Side-chain substitutions in a minibinder for ClpS

Our target is ClpS, the ATP-dependent Clp protease adapter protein, from Shinella: MSNGDTTLTPKTSTKPKLERPKLYKVLLVNDDYTPREFVVLVLKAVFRMAEETSYRVMMTAHKMGTCVVVICARDIAETKAKEATDLAKEAGYPLLFQTEPEE

We begin with this 65-residue minibinder: NPVSAAQMMRVMRRMLRYVIERAEEEGEEGEEEREEEIRHFERMLERPWLRQLRRRNGEEEIEFF

Co-folded model of the target and the binder:
Amino acid sequence: MSNGDTTLTPKTSTKPKLERPKLYKVLLVNDDYTPREFVVLVLKAVFRMAEETSYRVMMTAHKMGTCVVVICARDIAETKAKEATDLAKEAGYPLLFQTEPEE
Amino acid sequence: NPVSAAQMMRVMRRMLRYVIERAEEEGEEGEEEREEEIRHFERMLERPWLRQLRRRNGEEEIEFF
């Protein structure tokens, strides 16, 4: 008896047509306690967002509950979301950035 | 409890570091905008965050998210 992969055979192709990395959204989540200007500063500093875009993203999250900030690789998305959320926590605000798969 | 001025200054310095590091990584395009952003963050560091925010808005209240 052997510990082989005797049950698996190649299907149709030896090369996948597309190897797309799984992408993740970073979501800005609304709260009623963080100053709007602080949200804008975090978007500018952590996410390299221009000022006008930062205001629009902030206001969208304010109105809709959340807004997508960026879509990127999983590790980067999780790191940036945590950095931004931890910055806010240190400043005493409940501002939250979350990640979720894009698809 | 209100956040101390020292805690807020630490947060502002961390954000300034992100901005400076990004400016060093990016090339010449947009350099003036990035330099203005650095100066903006530096001005926030020169005065207590709450006093500067109140002064910029003048007689306005702080708007919350």
């Amino acid at each position: 008896m052997s510990n082989g992969d005797t049950t698996l055979t190649p299907k149709t192709s030896t090369k996948p047509k597309l190897e797309r990395p799984k992408l993740y959204k970073v979501l800005l989540v609304n709260d009623d306690y963080t100053p709007r200007e602080f949200v804008v500063l975090v978007l500018k500093a952590v996410f390299r967002m221009a000022e006008e875009t930062s205001y629009r993203v902030m206001m969208t999250a304010h109105k809709m509950g959340t807004c997508v900030v960026v879509i990127c690789a999983r590790d980067i998305a999780e790191t940036k979301a945590k950095e931004a959320t931890d910055l806010a926590k240190e400043a005493g605000y409940p501002l939250l950035f979350q990640t979720e798969p894009e698809e | 409890n209100p956040v101390s001025a020292a805690q807020m200054m630490r947060v502002m310095r961390r954000m300034l570091r992100y901005v400076i590091e990004r400016a060093e990584e990016e090339g010449e395009e947009g350099e003036e905008e990035r330099e203005e952003e650095i100066r903006h963050f530096e001005r926030m560091l020169e005065r207590p965050w709450l006093r500067q925010l109140r002064r910029r808005n003048g007689e306005e209240e702080i708007e919350f998210f």

The site has two parts. The binder's two helices lie across a helical face of the target, where nonpolar Phe38, Leu41, Val42 and Ala45 are bordered by charged residues. The binder's tail follows target residues 32 to 36 and places its last side chain in a largely nonpolar pocket.

Every structure here is predicted, and every outcome is inferred from those models rather than measured. Each step is compared with the reference, the best design so far. Substitutions always name binder residues.

We open with Arg56His, Glu63Asp and Phe64Asp. Binder Arg56 and Glu63 form salt bridges with target Glu37 and Arg36 respectively, while Phe64 rests on target Tyr33 and Pro35. The variant ranks worse. It has no reliable pose, but a carboxylate at position 64 may suit those nonpolar neighbours poorly.

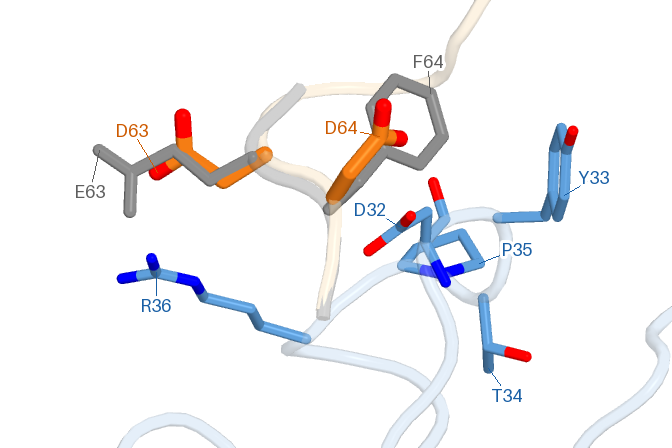
Phe64Asp and Glu63Asp beside target Asp32 to Arg36, with old side chains gray, new ones orange and target residues blue. Dashes in these pictures mark polar contacts in a single prediction; the description keeps to bonds found in a majority of the models.

Next come Val3Tyr, Arg22Asp and Phe65Tyr. The valine touches target Ala91, the arginine meets target Lys44 and Arg48, and the phenylalanine fills the pocket lined by target Leu28, Val39, Met58 and Leu95. Predicted affinity is lower, and placement is uncertain. Burying a hydroxyl in that pocket is one plausible cost.

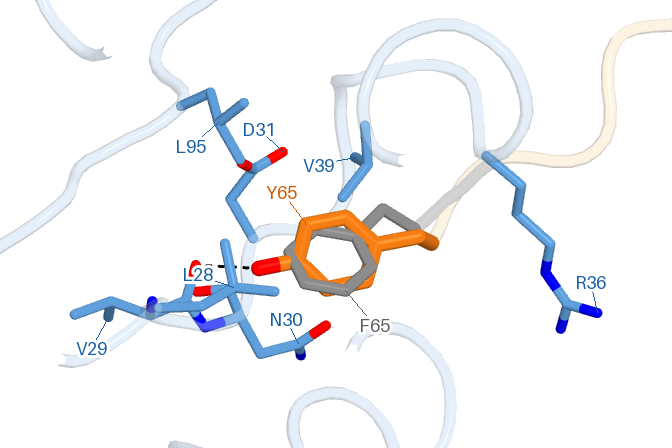
Phe65Tyr among target Leu28, Val29, Asn30, Val39 and Leu95.

Now consider Met15Leu, Tyr18Arg and Glu26Ala. The methionine lies on the nonpolar face, the tyrosine covers target Ala45 and Val46 and hydrogen-bonds to Glu83, and the glutamate pairs with target Arg48. The predicted effect is negative. Without a dependable pose, we can only suspect that arginine covers the nonpolar patch poorly.

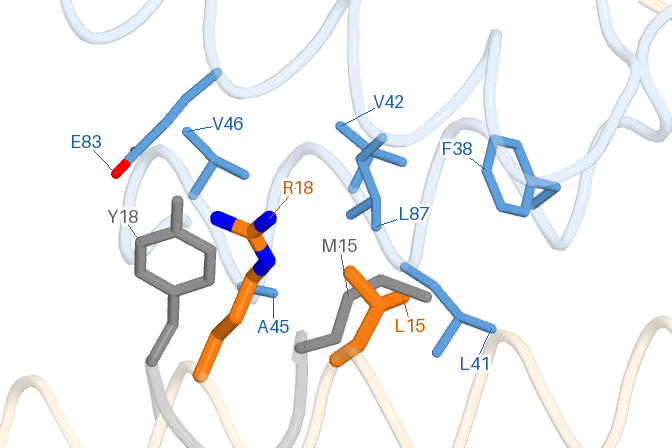
Met15Leu and Tyr18Arg near target Phe38, Val42, Ala45, Val46 and Glu83.

Step four combines Tyr18Asn, Val19Ile and Phe64Met. The first two original residues share target Ala45, while the third lies against target Tyr33 and Pro35. This set is predicted to be damaging and yields no trustworthy complex. Asparagine may be too short and polar to replace the ring.

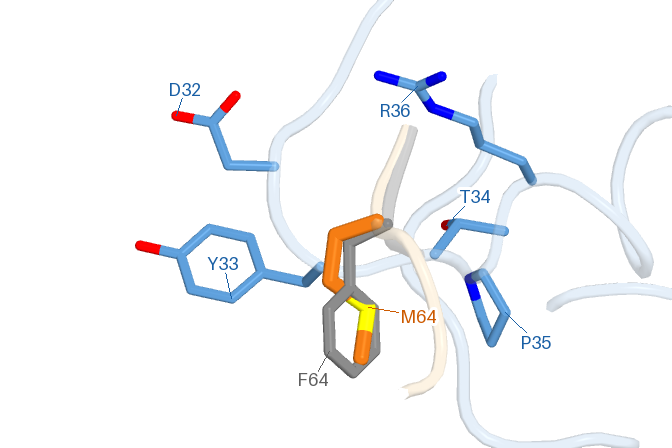
Phe64Met alongside target Asp32 to Arg36.

With Arg14His, Arg22Trp and Phe41Leu, we alter a salt bridge to target Glu90, a hydrogen bond to the backbone of target Lys44, and an aromatic contact with target Leu41. The design ranks far worse. No convincing pose emerges, so the contacts cannot tell us which change matters.

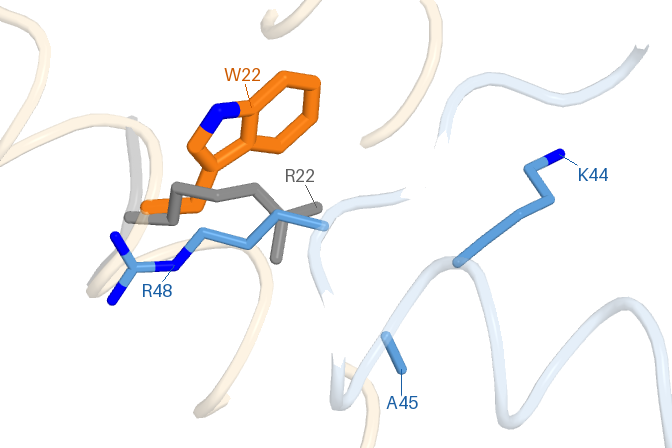
Arg22Trp near target Lys44, Ala45 and Arg48.

Step six brings Pro48His, Ile62Leu and Phe64Leu. The proline has no consistent partner, while the other two touch target Pro35, the phenylalanine also reaching Tyr33. Predicted affinity is much higher, and all three substitutions enter the reference.

Binder His48 now meets target Pro35, Phe38 and Leu41. In the tail, Leu62 stays on target Pro35, and Leu64 lies against target Asp32. Binder His40 gains a hydrogen bond to target Glu51, and binder Phe41 and Met44 reach target Lys44, which loses its salt bridge to binder Glu37. Proline disrupts helical hydrogen bonding, so its removal may help the second helix settle, though we cannot credit any substitution alone.

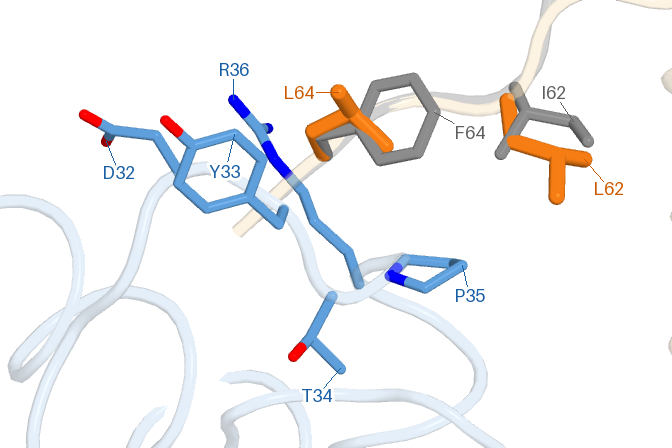
Phe64Leu and Ile62Leu beside target Asp32 to Arg36.

From here we try Glu26Val, Leu45Arg and Gln52Arg. The old residues respectively pair with target Arg48, touch target Leu41 and hydrogen-bond to target Tyr93. The predicted effect is strongly negative, with no reliable placement. Two added positive charges may be hard to accommodate against the nonpolar face.

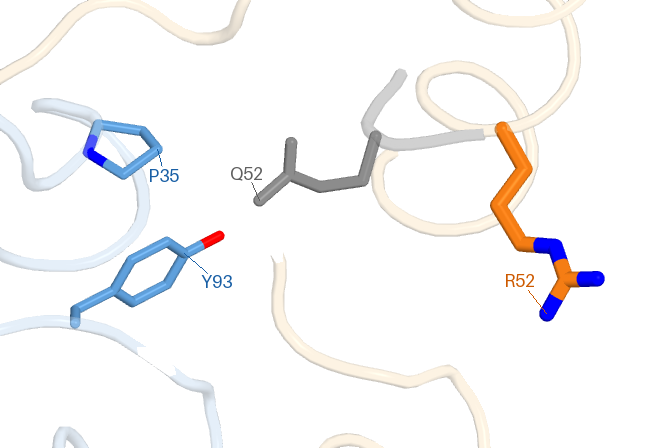
Gln52Arg near target Pro35 and Tyr93, with the variant overlaid on the earlier design's pose.

Then come Asn1Met, Phe41Leu and Leu64Ile. The asparagine has no regular contact, the phenylalanine spans target Leu41, Lys44 and Ala45, and the leucine touches target Asp32. Predicted affinity is far lower. The new leucine at binder position 41 only grazes those partners, although binder Ile64 adds target Tyr33 and Thr34. Phe41Leu has now accompanied two large losses, suggesting that the ring's reach matters.

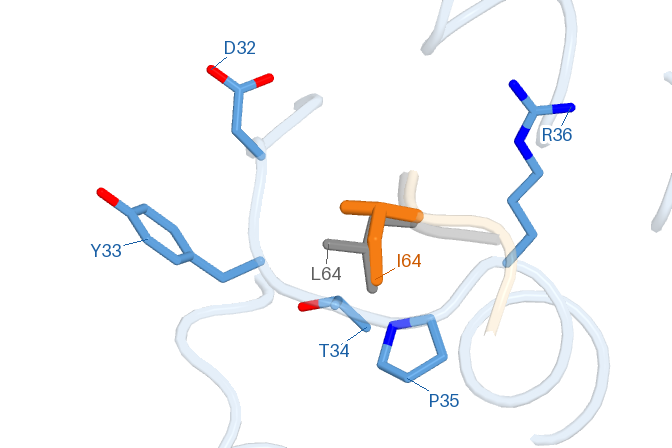
Leu64Ile next to target Asp32 to Arg36.

Step nine makes Gln7Val, Met15Ser and Glu26Gly. The glutamine hydrogen-bonds to the backbone of target Glu90, the methionine covers the nonpolar face, and the glutamate pairs with target Arg48. The combination is predicted to be very damaging, and its pose is unresolved. Serine probably leaves a gap, and glycine may loosen the helix.

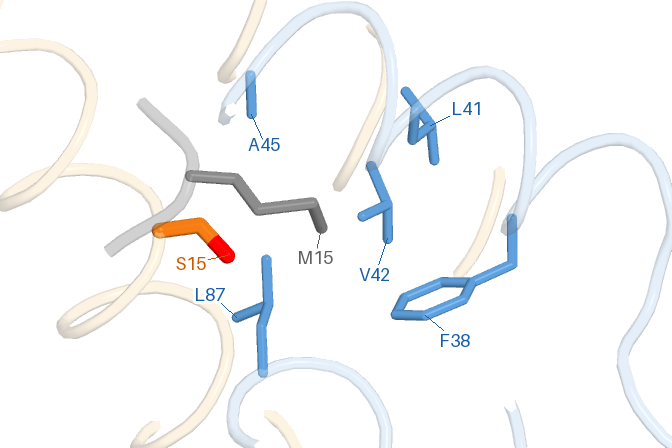
Met15Ser facing target Phe38, Leu41, Val42, Ala45 and Leu87.

Gln7His, Met12Ala and Met15Leu revisit that glutamine and methionine, along with binder Met12, which has no lasting target contact. This design ranks better and becomes the reference. Binder His7 rests on target Glu90, and Leu15 on target Val42 and Ala45. Binder Arg10 gains a salt bridge to target Glu90, and His48 a hydrogen bond to target Tyr93. Leucine seems to preserve enough nonpolar packing, so it may not have caused the loss in step three.

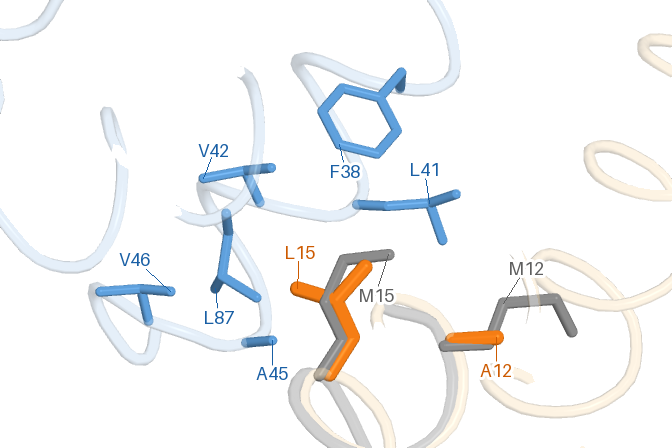
Met15Leu and Met12Ala with target Phe38, Leu41, Val42 and Ala45.

We turn to Arg22Gly, His40Arg and Leu64Asn. The arginine meets target Lys44 and Arg48, the histidine bonds to target Glu51, and the leucine now touches target Asp32, Tyr33 and Pro35. The result ranks much worse. Binder Arg40 finds no stable partner, Gly22 hardly reaches the target, and Asn64 loses target Pro35. The missing hydrogen bond and reduced packing could both contribute.

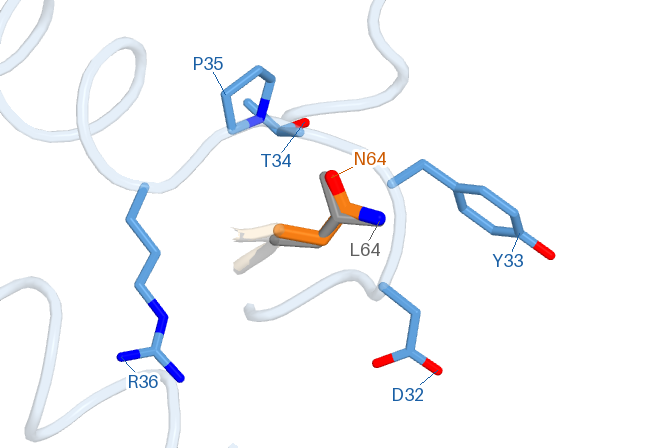
Leu64Asn beside target Asp32 to Arg36.

Step twelve introduces Val11Leu, Arg22Ile and Met44Arg. The valine sits among target Phe38, Leu87, Glu90 and Ala91, the arginine by target Lys44 and Arg48, and the methionine on target Leu41, Lys44 and Glu51. Predicted affinity is sharply lower. Binder Arg44 forms salt bridges with target Glu37 and Glu51, but approaches the target's positive Lys44, and binder His40 loses its hydrogen bond. The new ion pairs may not repay those costs.

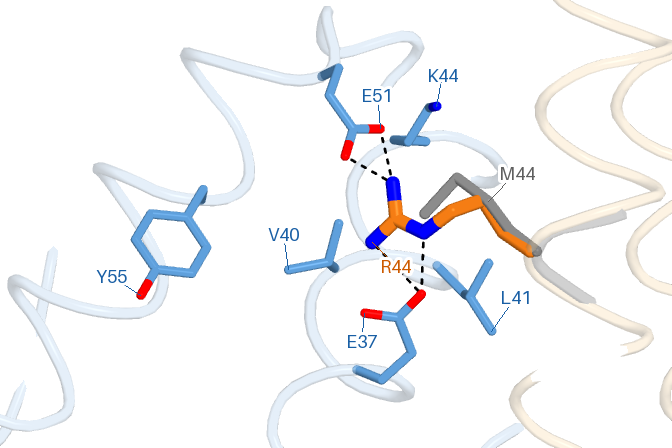
Met44Arg among target Glu37, Leu41, Lys44 and Glu51.

What about Val19Ile, Arg22Trp and Glu25Ile? The valine touches target Ala45, and the other two meet target Arg48, the glutamate through a salt bridge. These are predicted to be tolerated, with no clear gain, so the reference stays. Binder Ile19 and Trp22 maintain the packing, while Ile25 makes only glancing contact. That points away from Arg22Trp as the problem in step five.

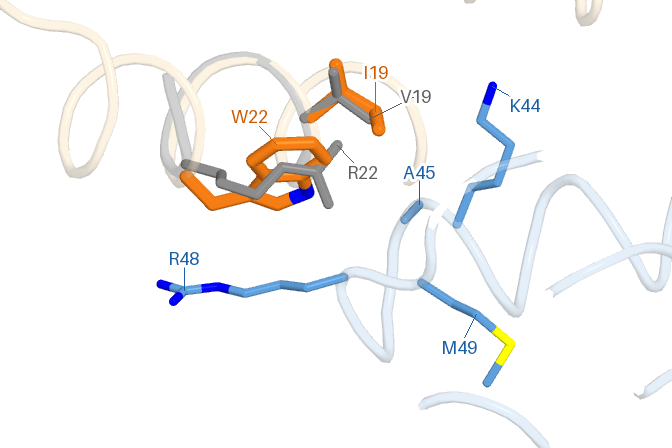
Arg22Trp and Val19Ile near target Lys44, Ala45, Arg48 and Met49.

Next we take Tyr18Leu, Trp49Phe and Arg56Gln. The tyrosine covers target Ala45 and Val46 and bonds to Glu83, while the other two lack steady partners in this reference. The set is predicted to be advantageous and is carried forward. Binder Leu18 keeps the nonpolar contacts without the hydrogen bond, Phe49 reaches target Phe38, and Gln56 remains unengaged. A better nonpolar fit is a likely reason, though the contributions are not separated.

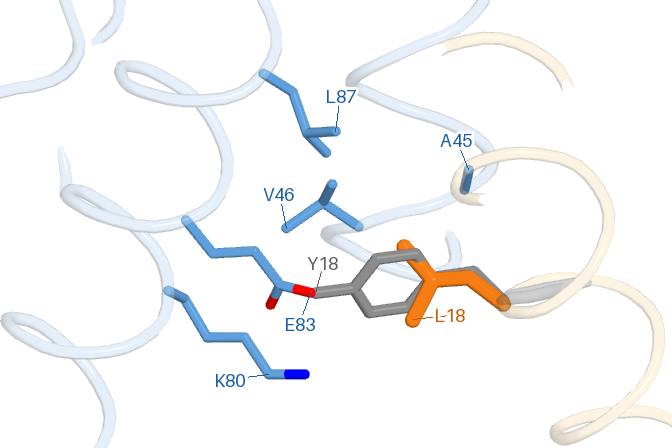
Tyr18Leu beside target Ala45, Val46 and Glu83.

Step fifteen tries His7Arg, Glu29Leu and Glu63Asp. Binder His7 touches target Glu90, Glu29 has no steady partner, and Glu63 pairs with target Arg36. The predicted effect is about neutral, and none is kept. Binder Arg7 bonds to the backbone of target Lys89 and Glu90, while Asp63 loses the salt bridge but retains its backbone hydrogen bond. Gains and losses may cancel.

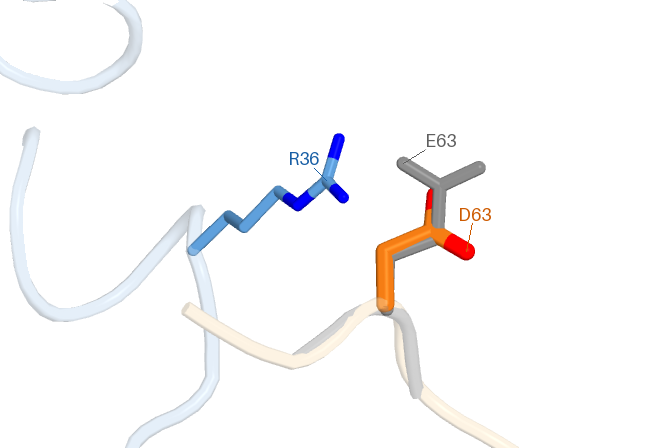
Glu63Asp next to target Arg36.

Now take Arg22Gly, Arg34Lys and Arg51Lys. Of these arginines, only the first consistently touches the target, at Arg48. Predicted affinity is essentially unchanged, and the reference stands. Binder Gly22 scarcely reaches target Arg48, whose salt bridge passes from binder Glu25 to binder Glu37. This edge of the interface appears adaptable.

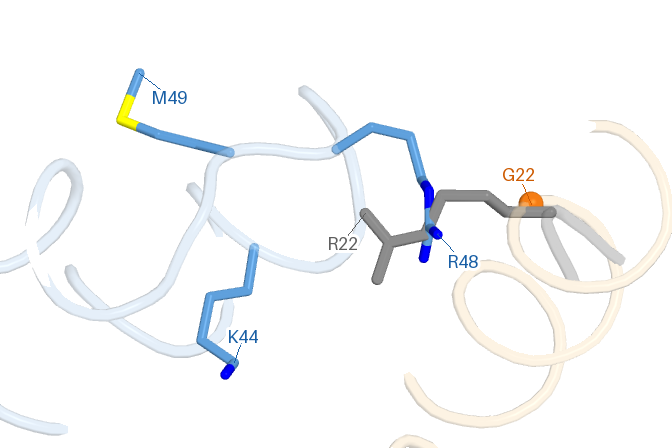
Arg22Gly near target Lys44, Arg48 and Met49.

The best design comes from step fourteen and ranks far better than the start. It carries Gln7His, Met12Ala, Met15Leu, Tyr18Leu, Pro48His, Trp49Phe, Arg56Gln, Ile62Leu and Phe64Leu: NPVSAAHMMRVARRLLRLVIERAEEEGEEGEEEREEEIRHFERMLERHFLRQLRRQNGEEELELF

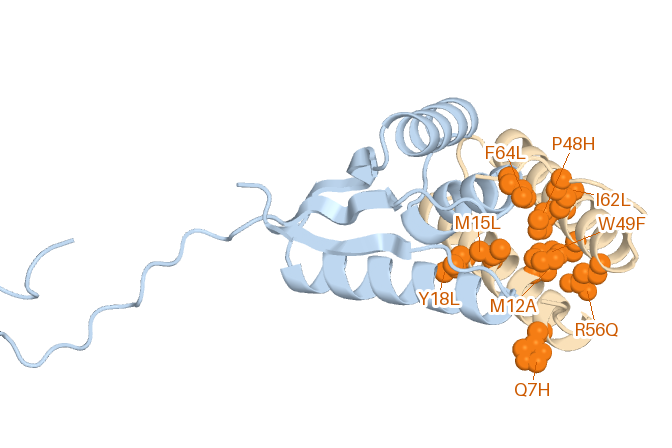
The final complex, with the target pale blue, the binder pale orange and side chains that differ from the start as orange spheres.

So what does this target want? On the first helix, the predictions favor aliphatic side chains at binder positions 11, 15, 18 and 19, covering target Phe38, Val42, Ala45 and Val46. On the second, they favor Phe41, Met44, Leu45, His48 and Phe49 around target Leu41 and Phe38, flanked by hydrogen bonds from binder His40 and Gln52 to target Glu51 and Tyr93. In the tail, they favor leucines at 62 and 64, backbone hydrogen bonds to target Thr34 and Arg36, and binder Phe65 in the pocket. Binder position 22 appears permissive.

Because the substitutions come in groups, the cautions are inferences. The predictions lean against shrinking binder Phe41, keeping proline at 48, adding a hydroxyl at 65, placing small polar or charged residues at 15, 18 or 64, and introducing arginine at 40, 44, 45 or 52.